# Side-chain swaps in a minibinder against ATP synthase subunit delta

The target was ATP synthase subunit delta from Bacillales.

Target sequence: MSSGVAKRYARALFEVAKERGLIEQIESELKDIVAAVESNQELGKILTHNQISIESKEQLLKDLFGAHVAAETLNFLSVLIDNGREHELGEIATAYVAMANEARGVADAVVTTAKPLGEEEVNELAAQFGKKVNKTLRVQTVVDPAILGGVVVRIGDRLYDGSIKRKLEQFAHQ

Starting binder: HHYSPSEQKNLKLEAKFNPDIQALKDAMKSESPEVVKNMYESILEQILAEEEDPELRAKLQAKLEKAYVMYEIENE

Predicted complex (target, then binder):
């Protein structure tokens, strides 16, 4: 696989972003660029087309994104095109996001409840489970009445299922 | 040689920064990564302080950034 190459490119961008204090800004910009390329099949074809000059591809990216991204981000896209790595943009962005999360001591979490949570309740859950896993949690909430009550928290591969549905299932199988 | 006013300014700014960028590229061959990083940051700061020609500033920054990013990729 090309994940090793994607990781090297992502590391290089990440180190530049770290030195400039732009880790999160460049993370957001990479996500936006990937989404634009994935949502526009013709753009993806142009960027990977072997008959379109490097200069033309770079000018297209400058025209499309130059006003909306950091110079560091635009210059990195040019490096990808210069080295024929534009097809790896998605994998590079994924690796960069992972590096950014590690640097922040951050983990993504999904909190599922039977009824919507208020902002304060979400913050309290994030703090509680953040201490449990020794990370700052970035929480996405999901409402699923089928769990009946309680809370289900997924952090990466870890599942903390405190739902009433689970407890009733366990009781029924006694 | 006859240059427009814009071309004269570009040549002056390129003459200011191109030797520094070449010195950085030379340092990439022989100096420690810490020295190379410090040179890169110093040159970048000077380029970003240029206020009169944002387009040329961006061009010089791109030249510097492309060299440094490739150095980091090659020296992982």
């Amino acid at each position: 696989m090309s994940s090793g190459v994607a990781k090297r490119y992502a590391r290089a961008l990440f180190e530049v972003a770290k030195e400039r204090g732009l880790i999160e800004q460049i993370e957001s910009e990479l996500k936006d660029i990937v989404a634009a390329v994935e949502s526009n099949q013709e753009l993806g074809k142009i960027l990977t087309h072997n008959q379109i000059s490097i200069e033309s591809k770079e000018q297209l990216l400058k025209d499309l994104f130059g006003a909306h991204v950091a110079a560091e981000t635009l210059n990195f896209l040019s490096v990808l095109i210069d080295n024929g790595r534009e097809h790896e943009l998605g994998e590079i962005a994924t690796a960069y996001v992972a590096m950014a999360n590690e640097a922040r001591g951050v983990a993504d979490a999904v909190v599922t409840t039977a009824k919507p949570l208020g902002e304060e309740e979400v913050n309290e859950l994030a703090a509680q489970f953040g201490k449990k896993v020794n990370k700052t949690l970035r929480v996405q909430t999901v409402v699923d009445p089928a769990i009946l009550g309680g809370v289900v928290v997924r952090i990466g591969d870890r599942l903390y299922d405190g739902s009433i549905k689970r407890k009733l299932e366990q009781f029924a199988h006694q | 040689h006859h240059y427009s006013p814009s071309e004269q300014k570009n040549l002056k700014l390129e003459a200011k920064f191109n030797p520094d960028i070449q010195a950085l590229k030379d340092a990439m061959k022989s100096e420690s990564p810490e020295v190379v990083k410090n040179m890169y940051e110093s040159i970048l700061e000077q380029i970003l302080a240029e206020e009169e020609d944002p387009e040329l500033r961006a061009k010089l920054q791109a030249k510097l950034e492309k060299a440094y990013v490739m150095y980091e990729i090659e020296n992982e």

Every structure and every effect on binding described here was predicted by computer rather than measured.

## L44→V

With L44→V in the binder, predicted affinity for the target fell. In the starting design, L44 on helix 2 rested against the target's R20. Valine is shorter and less suited to a helix, so it may have lost that reach, but the candidate gave no reliable pose to check. The starting design remained the template, meaning the best design so far, on which each candidate was built and against which it was judged.

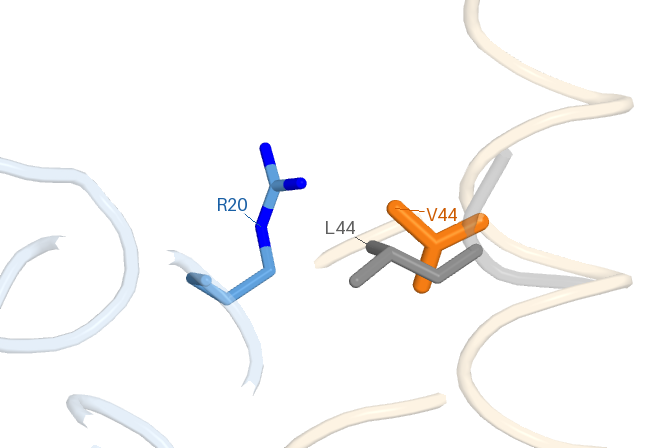
L44→V laid onto the template's pose near target R20, with the old side chain gray, the new one orange and the target's residues blue. Here and below, any dashes link polar atoms that lie close in one sampled model; some don't hold up in repeat predictions, and the text doesn't count them.

## Q61→F and E76→D

The Q61→F and E76→D swaps together hurt predicted binding. Binder Q61, on helix 3, had hydrogen-bonded to target E72, while E76, in the binder's terminal loop, lay against target R8. Phenylalanine cannot make that hydrogen bond, and aspartate has less reach than glutamate. Either could have mattered, though the complex was too uncertain to interpret.

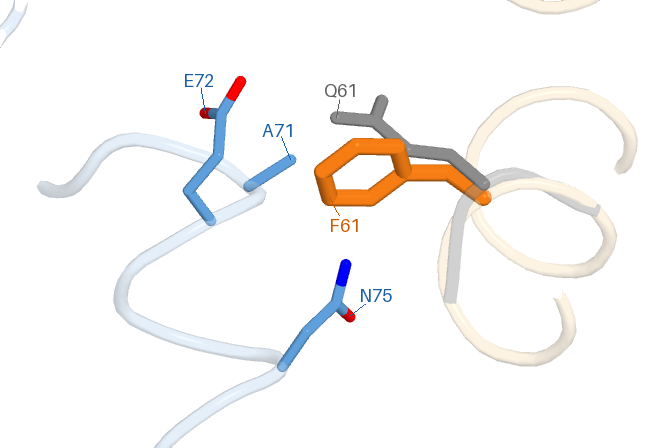
Q61→F overlaid on the template's pose beside target A71, E72 and N75.

## I73→Y

The I73→Y mutation compromised computed affinity for the target. I73, on binder helix 3, had nestled against target Y9 and A12. No trustworthy pose emerged with tyrosine, whose long ring and hydroxyl group may have been too much for a space that suited isoleucine.

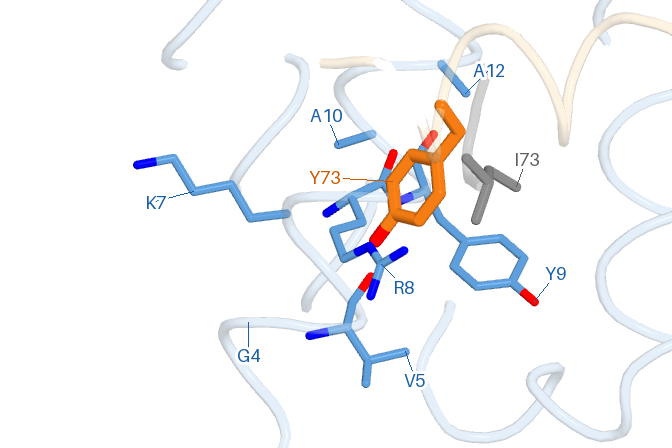
I73→Y placed on the template's pose among target residues including R8, Y9 and A12.

## E72→D and E74→Y

E72→D and E74→Y, applied to helix 3, yielded what was predicted to be a looser binder. The binder's E72 had touched target A12, whereas its E74 had no consistent partner. Aspartate keeps the charge while shortening the hydrocarbon stretch available to cover alanine. That was a plausible cost, but the candidate could not be placed with confidence, and neither swap was tested alone.

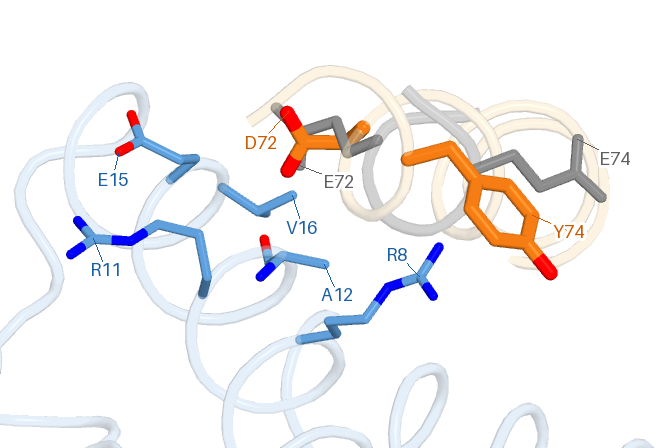
E72→D and E74→Y laid onto the template's pose, with target R8, R11, A12, E15 and V16.

## L48→R and E74→Y

L48→R with E74→Y probably impaired binding, according to the prediction. Binder L48, on helix 2, had only grazed target R20, and an arginine there might have brought positive charges together. The pose was again unresolved. Because E74→Y appeared in this candidate and the previous one, it could also have contributed to both results. The template stayed unchanged.

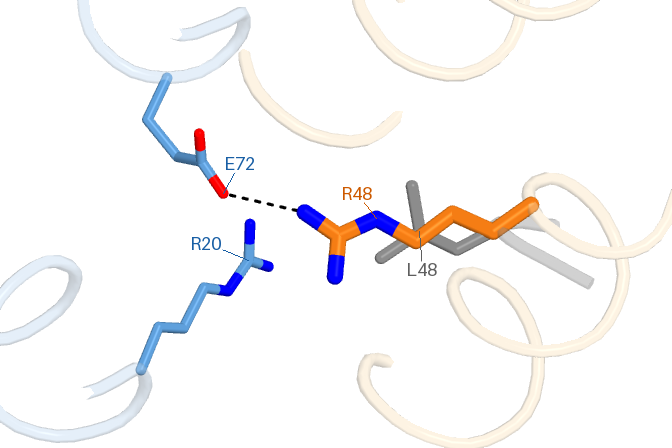
L48→R shown with target R20 and E72.

## E72→L

When the binder carried E72→L, its predicted affinity rose sharply. The leucine sat against target A12, just as the glutamate had. The likely difference was chemical: alanine's methyl group offers nothing to compensate a partly buried charge, but makes a good partner for a nonpolar side chain. The hydrogen bond from binder Q61 to target E72 disappeared, suggesting that it was dispensable. This candidate became the template.

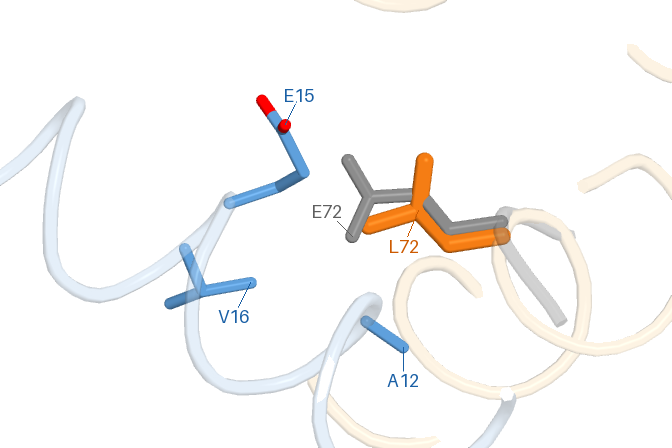
E72→L beside target A12, E15 and V16.

## E41→L and E65→L

The E41→L and E65→L swaps were roughly neutral for modelled binding. Each removed an acid from beside another acid: binder E41, on helix 2, had been near target E19, and binder E65, on helix 3, near target E72.

L41 only brushed target R20. L65 gave up a hydrogen bond to target N75 but lay against V16, E72 and N75 of the target. Meanwhile, target E19 lost its salt bridge with binder K37 and instead touched and hydrogen-bonded to binder Y68. Gains and losses may have cancelled, and neither swap was kept.

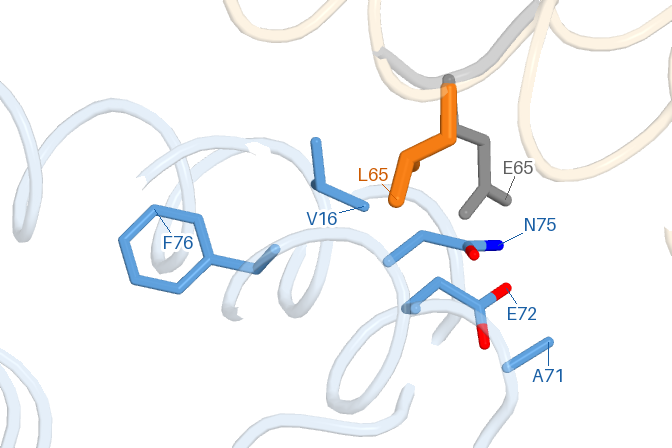
E65→L among target V16, A71, E72, N75 and F76.

## E65→W and K66→I

The E65→W and K66→I mutations severely compromised predicted affinity. K66, on binder helix 3, had formed salt bridges with target E58 and D82, which isoleucine cannot do. The binder was modelled on a different surface altogether, with W65 against target T113, L117, G150 and V151, and I66 against target E124, L125, Q128 and F129. These new contacts probably reflected the loss of the original fit, whether through the missing charge, the bulky tryptophan or both.

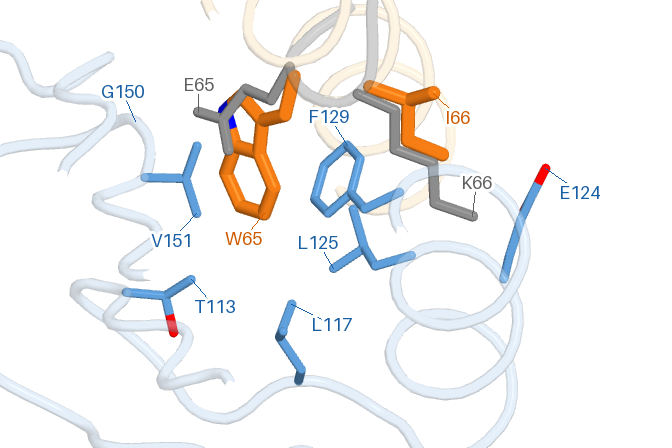
K66→I and E65→W with the old binder laid onto the new pose, near target residues including T113, L117, L125 and F129.

## E65→K and I73→K

Applied to the template, E65→K and I73→K yielded a far looser binder in the prediction, with no dependable pose. A lysine at binder position 65 could in principle have complemented target E72. At position 73, however, it put a charge where isoleucine had covered target Y9 and A12, which may have outweighed any benefit.

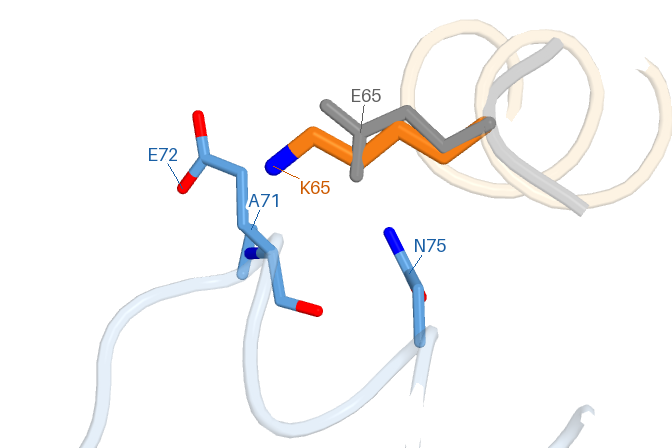
E65→K overlaid on the template's pose near target A71, E72 and N75.

## L72→S

L72→S was expected to impair binding greatly. Serine still touched target A12, but it is small and polar and offers little surface to bury. Binder I73 gained contact with target R8, while binder E65 no longer leaned on target E72, nor binder Y68 on target V16. This single swap suggested that leucine's advantage came from its nonpolar bulk, beyond simply lacking a charge. L72 stayed.

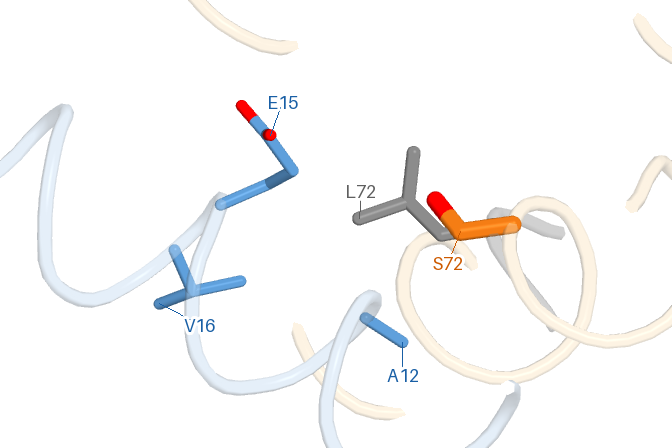
L72→S next to target A12, E15 and V16.

## E65→D and Y68→A

With E65→D and Y68→A on helix 3, computed affinity fell steeply. D65 kept the hydrogen bond to target N75, but also the unfavorable closeness to acidic target E72. Alanine at binder position 68 removed the ring that had covered target V16 and made no lasting contact of its own. Binder Q61 regained its hydrogen bond to target E72 without rescuing the candidate. Losing the ring seemed the likelier cause, although the pair left that unproven.

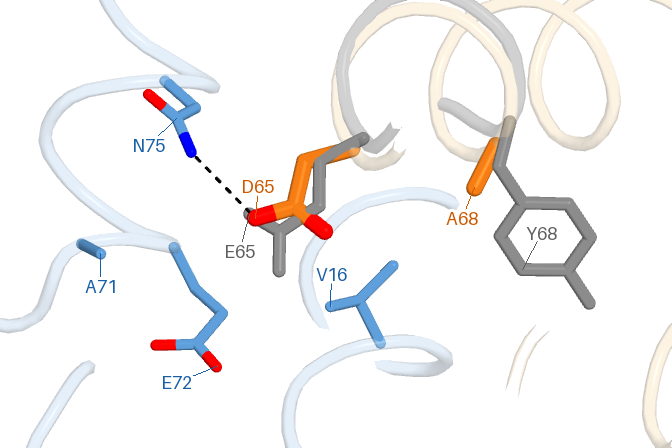
E65→D and Y68→A with target V16, A71, E72 and N75.

## E65→F and E76→Q

The E65→F and E76→Q swaps helped predicted binding. F65 traded the hydrogen bond to target N75 for a broad contact across target E72, N75, F76 and V79, and removed the like-charge pairing. At the binder's tail, Q76 stayed against target R8, hydrogen-bonded to its backbone and also reached target R11. Both swaps offered plausible gains, and both were carried into the new template.

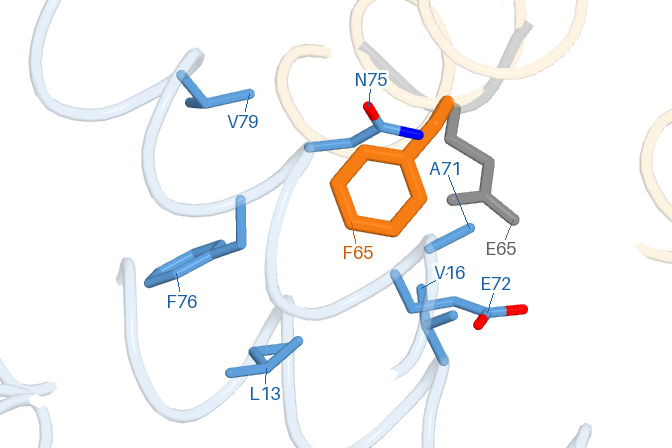
E65→F among target residues including E72, N75, F76 and V79.

## F65→V and V69→L

The F65→V and V69→L mutations compromised modelled affinity. Of the ring's partners, V65 retained only target N75. One turn along helix 3, L69 kept target F76 and V79 and added A12 and V16. Binder K66 also picked up target N75, but binder L44 parted from target R20. Extra bulk at position 69 apparently did not make up for the smaller residue at 65, and the template was retained.

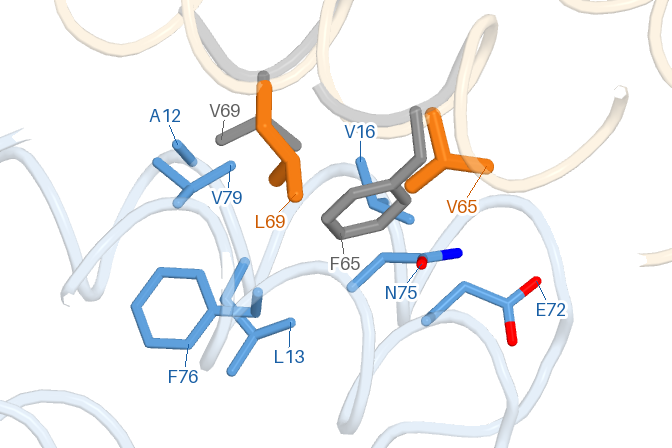
V69→L and F65→V with target residues including A12, V16, N75, F76 and V79.

## L72→F and I73→M

L72→F and I73→M, applied together, yielded a binder predicted to be much looser. F72 spread from target A12 to E15 and V16. M73 kept target Y9 and A12 and added contact with target R8, including a backbone hydrogen bond. Yet the pose shifted, separating binder K66, V69 and M70 from target S78, F76 and N83, respectively. The longer side chains may have levered helix 3 out of place, so that local gains came at a wider cost.

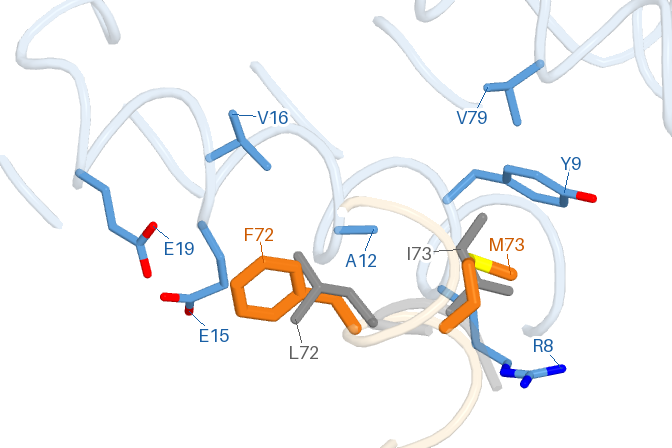
I73→M and L72→F near target residues including R8, Y9, A12, E15 and V16.

## E41→V and E51→V

E41→V with E51→V probably improved binding, as modelled. V41 rested against target E19, replacing a like-charge pairing with an uncharged contact. Binder position 51, in a loop, had no regular target partner before or after, so the contacts did not explain any part it played. Binder K66 lost its touch on target S78. Relief of repulsion was a reasonable but incomplete explanation, since E41→L had also removed the charge, in a different pair, without a net gain. Both valines were kept.

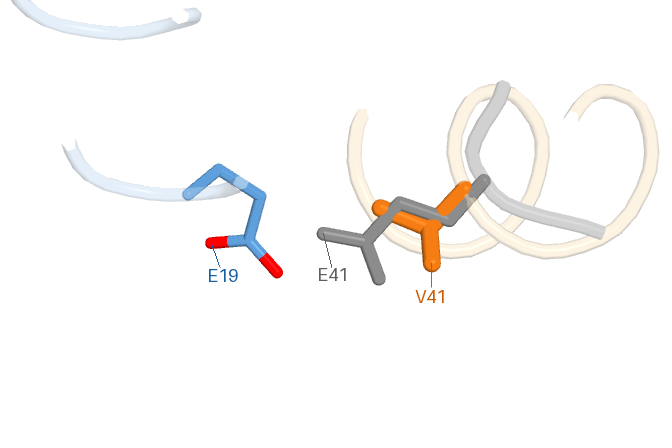
E41→V beside target E19.

## The resulting design

The best design carried E41→V, E51→V, E65→F, E72→L and E76→Q. It was predicted to bind far better than the start, with a confidently modelled interface.

Final binder: HHYSPSEQKNLKLEAKFNPDIQALKDAMKSESPEVVKNMYVSILEQILAEVEDPELRAKLQAKLFKAYVMYLIENQ

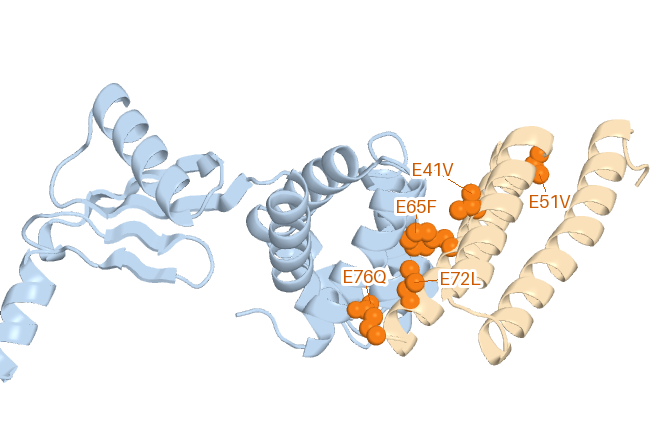
The whole final complex, with the target pale blue, the binder pale orange and the side chains that differ from the start as orange spheres.

## What this target wanted from a binder

The predictions favored a largely nonpolar face on binder helix 3. The clearest preference was for leucine at position 72, over target A12, where glutamate and serine each fared far worse. Isoleucine at 73 suited target Y9 and A12 better than tyrosine did. Paired swaps gave more tentative support to phenylalanine at 65 against target F76 and V79, tyrosine at 68 over target V16, and a compact valine at 69 against target V79.

Around that face, the favored design kept complementary charges: binder K66 with target E58 and D82, binder K37 with target E19, and binder E55 with target K62. On helix 2, V41 met target E19 and L44 reached target R20, while the binder's terminal Q76 hydrogen-bonded to the backbone of target R8.

The predictions generally disfavored designs that left acids beside target E19 and E72, put charged or small polar residues on the nonpolar patch, trimmed binder L44, F65 or Y68, or crowded positions 72 and 73. Added contacts tended to pay off only when the rest of the binder stayed seated.